# Shaping a helical minibinder for the Beet curly top virus Rep protein

A surface that mixes acidic side chains, polar amides and a few nonpolar patches poses a chemical problem: a binder must cover the oily parts without leaving charged groups cut off from water and unpaired. Here that surface lay on the endonuclease domain of the replication-associated protein (Rep) of Beet curly top virus, and the binder had 77 residues.

Target sequence: RIQAKNIFLTYPQCSLSKEEALEQIQGIQLSSNKKYIKIARELHEDGQPHLHVLLQLEGKVQITNIRLFDLVSPTRSAHFHPNIQGAKSSSDVKSYVDKDGDTIEWGEF

Starting binder: NEELLREQFRLAAELYQLVGPEGQEEISKGARAIRDYLRQADTMSPEQRRDFLEARIRLLREKIAKRRAKLAARAAQ

All structures and effects on binding were a prediction model's presumably sensible guesses, and none was measured.

## 1. Position 21

Arginine in place of the binder's Pro21, in helix 2, was predicted to boost binding slightly, and this design became the running best. Proline had rested against the target's Trp106 and Gly107. Arginine kept the tryptophan contact, reached Lys35 and formed salt bridges with Glu58 and Glu108. Its length and positive charge probably suited that acidic pair.

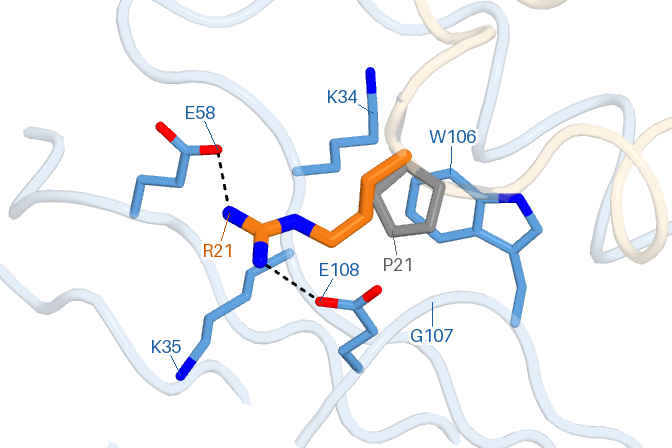
Arginine (orange) in place of Pro21 (gray), with target residues in blue, including Lys35, Glu58, Trp106 and Glu108. Throughout, dashed lines are the polar contacts of just the one model drawn; the description keeps to bonds found in a majority of the models.

## 2. Positions 9, 13, 21 and 24

Histidine in place of Phe9, valine in place of Ala13, tryptophan in place of Arg21 and leucine in place of Gln24 were strongly disfavored by the calculation. Phe9 and Ala13 had seated helix 1 against the target's Glu19, while Arg21 and Gln24 supplied polar links from helix 2. The variant could not be placed reliably, so no single change could be blamed.

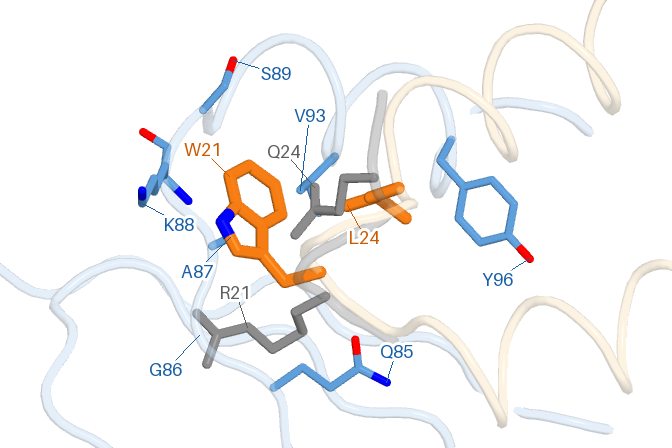
Tryptophan in place of Arg21 and leucine in place of Gln24, binders superimposed, with target Gln85, Lys88 and Tyr96.

## 3. Position 24

Asparagine in place of Gln24 left predicted binding about level and was not kept. Glutamine had touched the target's Asn33 and Lys34, hydrogen-bonding to the latter's backbone. The shorter amide bonded to Asn33 instead, and the binder's Glu2 met target Thr75, perhaps an even trade.

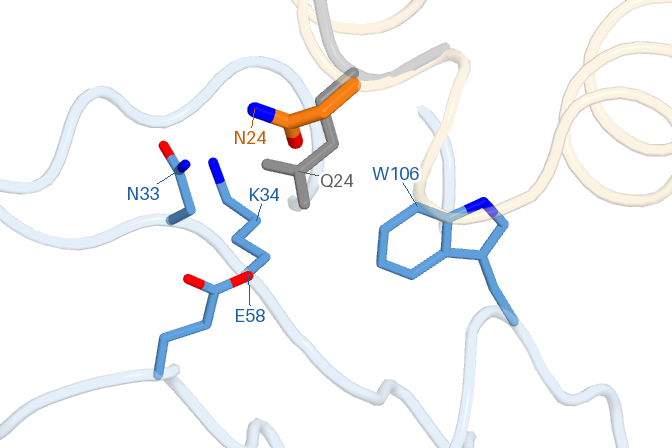
Asparagine in place of Gln24, with target Asn33, Lys34, Glu58 and Trp106.

## 4. Positions 13, 20 and 21

Methionine in place of Ala13, tryptophan in place of Gly20 and glutamate in place of Arg21 were predicted to diminish binding greatly. No dependable arrangement emerged. Glutamate may have been repelled by the target's Glu58 and Glu108, or tryptophan may have strained the loop where glycine had only grazed target Trp106.

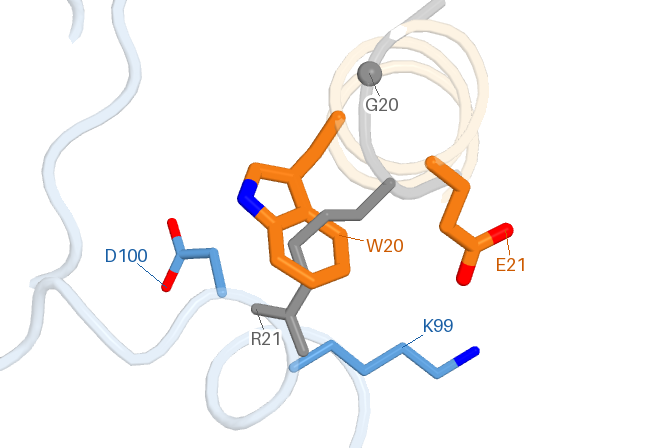
Glutamate in place of Arg21 and tryptophan in place of Gly20, binders superimposed, with target Lys99 and Asp100.

## 5. Positions 5, 9 and 38

Aspartate in place of Leu5, arginine in place of Phe9 and histidine in place of Leu38 were heavily disfavored, and the binder's placement became uncertain. The leucines had lain near the target's Pro74, with Leu38 also on Val72, and Phe9 had covered target Glu19, Glu20 and Glu23. Making all three polar plausibly spoiled this packing.

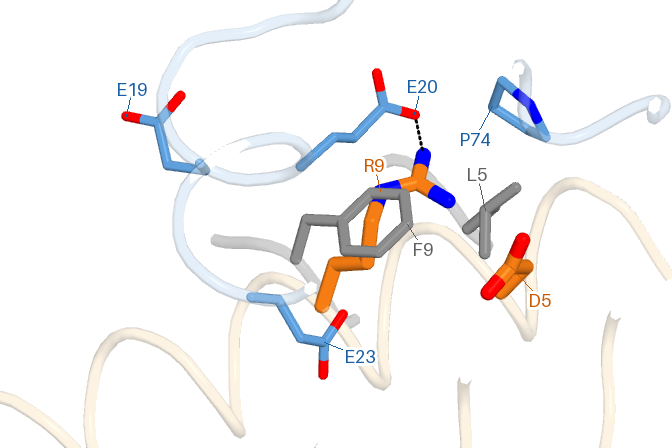
Arginine in place of Phe9 and aspartate in place of Leu5, with target Glu19, Glu20, Glu23 and Pro74.

## 6. Positions 5, 16, 21 and 38

This step put tryptophan in place of Leu5, histidine in place of Tyr16, serine in place of Arg21 and valine in place of Leu38. The calculation strongly disfavored it. Serine lost the salt bridges, histidine lacked tyrosine's hydrogen bond to target Glu23, and the binder's Arg6 approached the like-charged target Arg76. These costs apparently outweighed the new tryptophan's hydrogen bond to target Glu20.

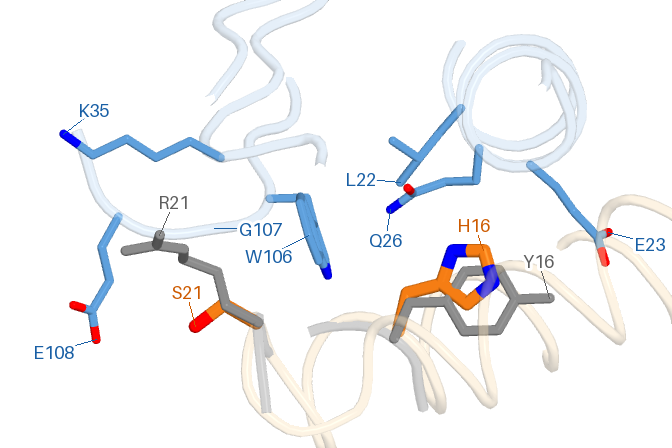
Histidine in place of Tyr16 and serine in place of Arg21, with target Glu23, Gln26, Trp106 and Glu108.

## 7. Positions 20, 24 and 32

With tyrosine in place of Gly20, tryptophan in place of Gln24 and threonine in place of Arg32, predicted binding diminished sharply. Tyrosine and threonine gained hydrogen bonds to the target backbone, but the bond to target Lys34 disappeared, and the binder's Phe9 and Ala13 left target Glu19. The bulky rings may have shifted helix 1.

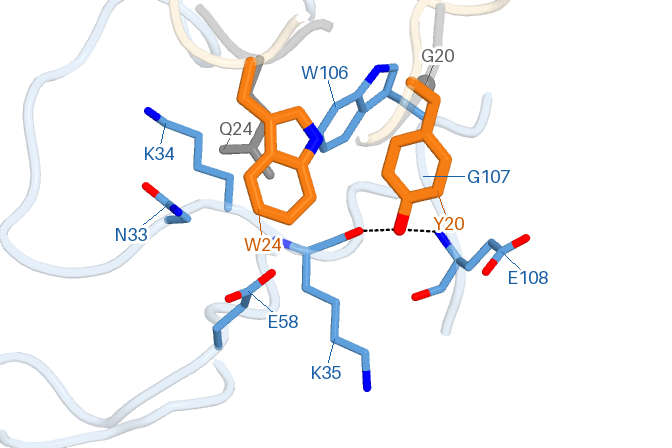
Tryptophan in place of Gln24 and tyrosine in place of Gly20, with target Asn33, Lys35, Trp106 and Glu108.

## 8. Position 24

Serine in place of Gln24 was predicted to diminish binding. The short side chain made no lasting contact, giving up the target's Asn33 and Lys34. That loss need not have been the cause, and the contacts alone did not settle it.

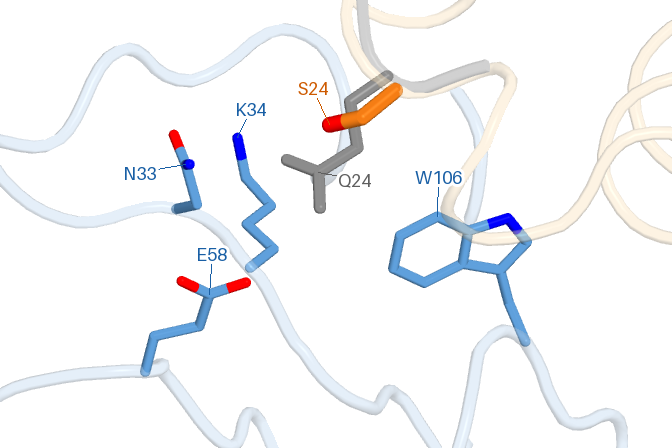
Serine in place of Gln24, with target Asn33, Lys34, Glu58 and Trp106.

## 9. Positions 8, 21, 24 and 34

Asparagine in place of Gln8, lysine in place of Arg21, leucine in place of Gln24 and alanine in place of Ile34 were neither favored nor disfavored, so the running best stood. Asparagine lost the hydrogen bond to target Glu23, which alanine still touched. Lysine kept a salt bridge to target Glu58, and leucine lay against target Asn33 and Trp106. The retained charge and new packing may have balanced the losses.

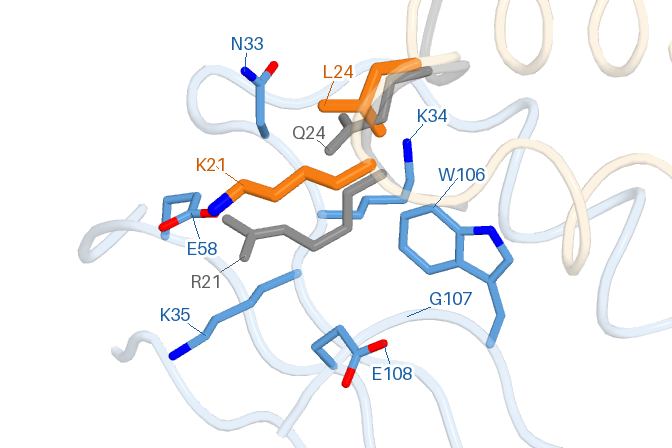
Lysine in place of Arg21 and leucine in place of Gln24, with target Asn33, Glu58 and Trp106.

## 10. Positions 8, 21, 24 and 36

Methionine in place of Gln8, glycine in place of Arg21, serine in place of Gln24 and isoleucine in place of Asp36 were predicted to diminish binding severely. The modelled complex was unreliable. Asp36 had made no regular contact, so the likelier causes were lost polar links at the other positions or a looser helix 2.

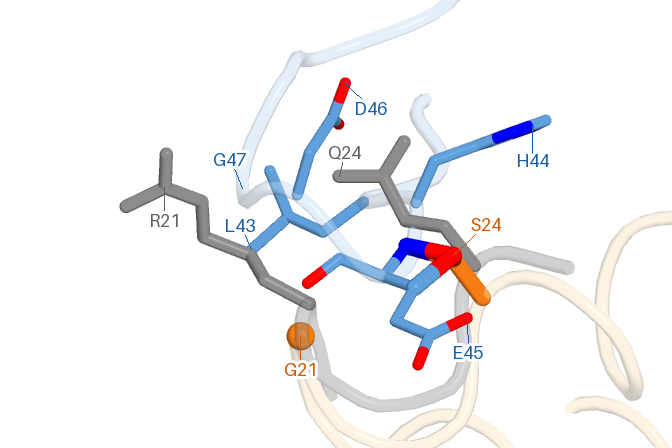
Glycine in place of Arg21 and serine in place of Gln24, binders superimposed, with target Leu43 through Gly47.

## 11. Positions 16, 32 and 39

Methionine in place of Tyr16, glutamine in place of Arg32 and tyrosine in place of Arg39 were predicted to boost binding greatly, and all three joined the running best.

On helix 1, methionine gave up tyrosine's hydrogen bond to target Glu23 but lay across Leu22, Glu23 and Gln26, keeping the backbone bond to Trp106. A flexible, nonpolar chain may have fitted this face of the target helix better than a rigid ring. On helix 2, Gln32 settled against target Gln29, which arginine had only brushed, and Tyr39 covered the nonpolar target Val72, where arginine had held no contact. The binder's Arg35 also reached target Gln24 and Gly27. The credit could not be divided among the changes.

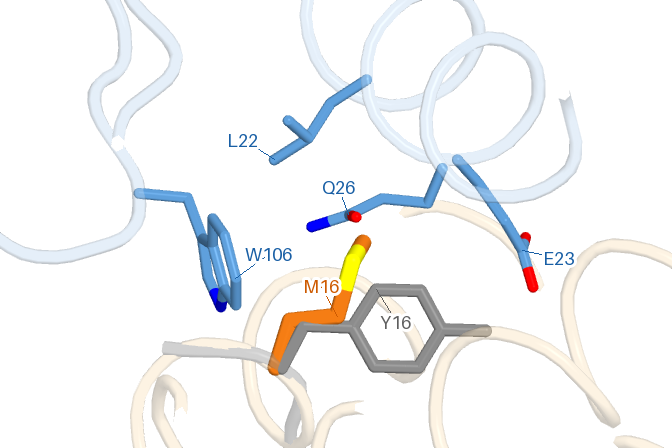
Methionine in place of Tyr16, with target Leu22, Glu23, Gln26 and Trp106.

## 12. Positions 15, 34, 40 and 55

Phenylalanine in place of Leu15, methionine in place of Ile34, arginine in place of Gln40 and glycine in place of Ala55 were slightly favored and carried forward. Only Met34 consistently touched the target, at Glu23, as isoleucine had. The binder's Arg35 gained a hydrogen bond to the backbone of target Asp70, and Tyr39 reached target His79, suggesting a small adjustment of helix 2.

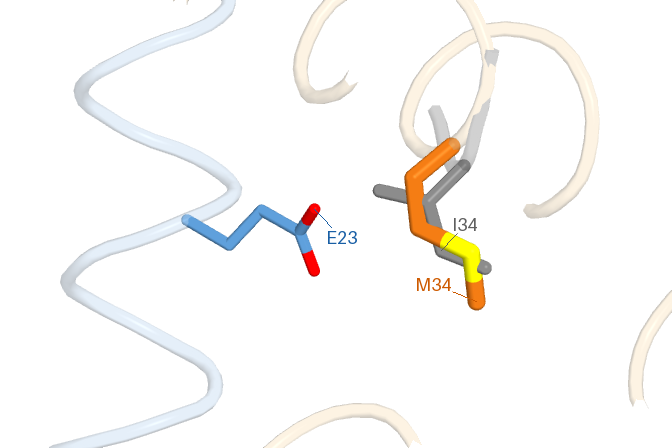
Methionine in place of Ile34, with target Glu23.

## 13. Positions 21, 23, 31 and 66

Glycine in place of Arg21, isoleucine in place of Gly23, lysine in place of Ala31 and alanine in place of Lys66 were strongly disfavored, leaving no trustworthy placement. Gly23 and Lys66 had lacked stable target contacts. Glycine could not make arginine's salt bridges, and lysine may have been too large where alanine had sat against target Glu23 and Gln26.

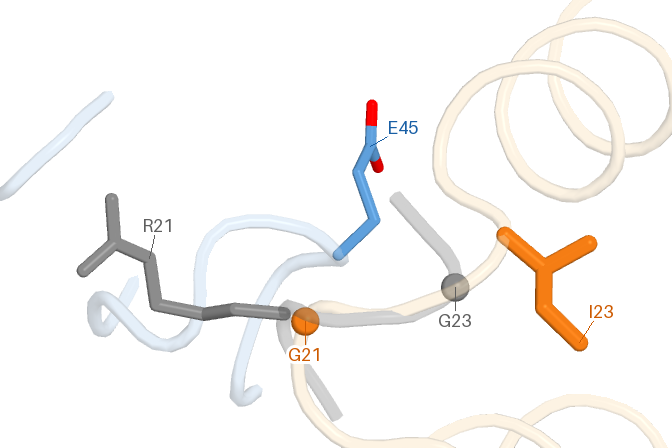
Glycine in place of Arg21 and isoleucine in place of Gly23, binders superimposed, with target Glu45.

## 14. Positions 16, 17, 34 and 35

Phenylalanine in place of Met16, arginine in place of Gln17, leucine in place of Met34 and serine in place of Arg35 were predicted to diminish binding slightly. Both nonpolar replacements kept their predecessors' partners. The small cost more likely came from positions 17 and 35, which lost hydrogen bonds to the target backbone at Glu105 and Asp70, respectively.

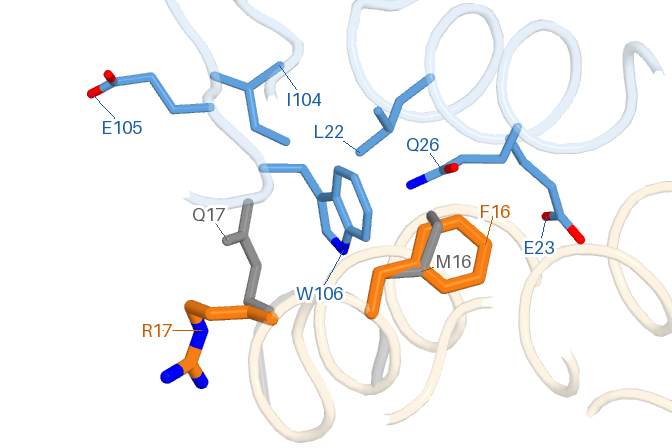
Phenylalanine in place of Met16 and arginine in place of Gln17, with target Leu22, Glu23, Glu105 and Trp106.

## 15. Position 24

Proline in place of Gln24 made little predicted difference and was not adopted. It dropped the contacts with target Asn33, Lys34 and Trp106, and the binder's Arg35 lost its bond to target Asp70. Glutamine's contacts thus seemed dispensable in this background, leaving serine's earlier penalty unexplained.

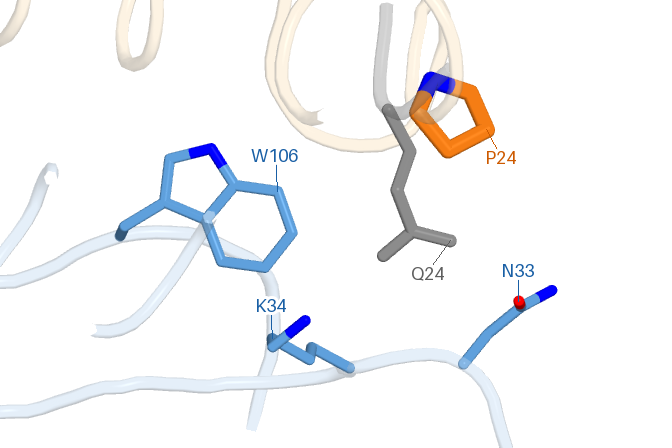
Proline in place of Gln24, with target Asn33, Lys34 and Trp106.

## 16. Positions 13, 21, 31 and 38

Tyrosine in place of Ala13, leucine in place of Arg21, tyrosine in place of Ala31 and glutamate in place of Leu38 were disfavored by a wide margin. Leucine kept arginine's packing without its salt bridges, and glutamate brought negative charge near target Glu20. Both tyrosines found contacts, yet the binder's Gln8 lost its bond to target Glu23 and Phe9 left target Glu19, possibly through crowding.

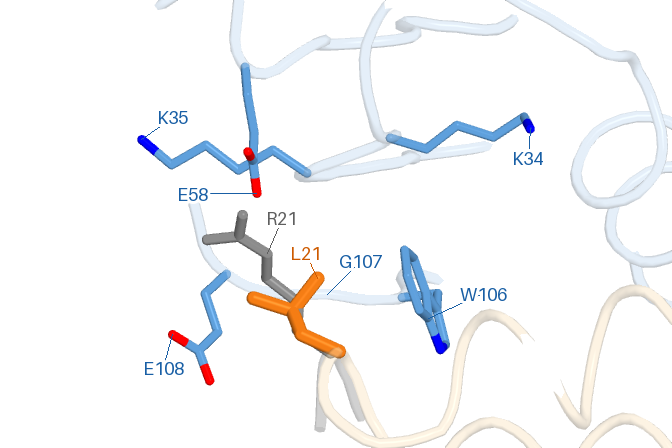
Leucine in place of Arg21, with target Lys35, Glu58, Trp106 and Glu108.

## What the predictions favored

The best design overall came from step 12, retained the changes of steps 1 and 11, and was strongly favored over the start, with a confidently modelled interface.

Final binder: NEELLREQFRLAAEFMQLVGREGQEEISKGAQAMRDYLYRADTMSPEQRRDFLEGRIRLLREKIAKRRAKLAARAAQ

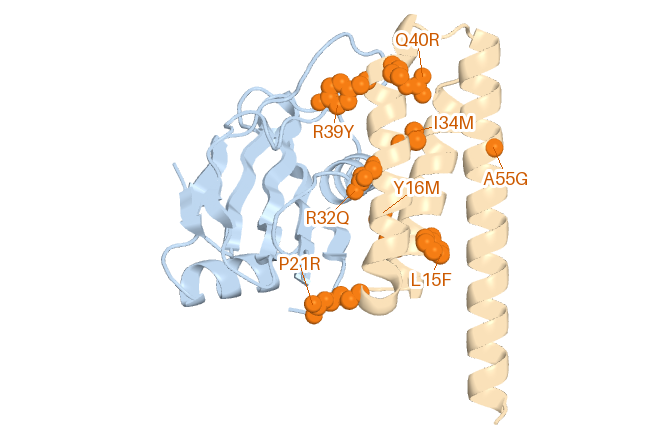
The final complex, with the target pale blue, the binder pale orange and side chains that differ from the start as orange spheres.

The predictions favored nonpolar packing along the target helix from Glu19 to Gln26, supplied by the binder's Phe9, Ala13, Met16, Ile27, Ala31 and Met34, while Gln8 and Arg56 gave target Glu23 polar partners. At one edge, a long, positive side chain at binder position 21 suited target Glu58 and Glu108, the only gain traced to a single change. At the other, the binder's Leu38 and Tyr39 covered target Val72. Binder Gln17, Gln32 and Arg35 added hydrogen bonds, and position 24 tolerated several side chains, though serine was disfavored.

The remaining cautions were inferred from combined changes. The predictions argued against acids at binder positions 21 and 38, bulk at 13, 20 and 31, and polar replacements for Phe9.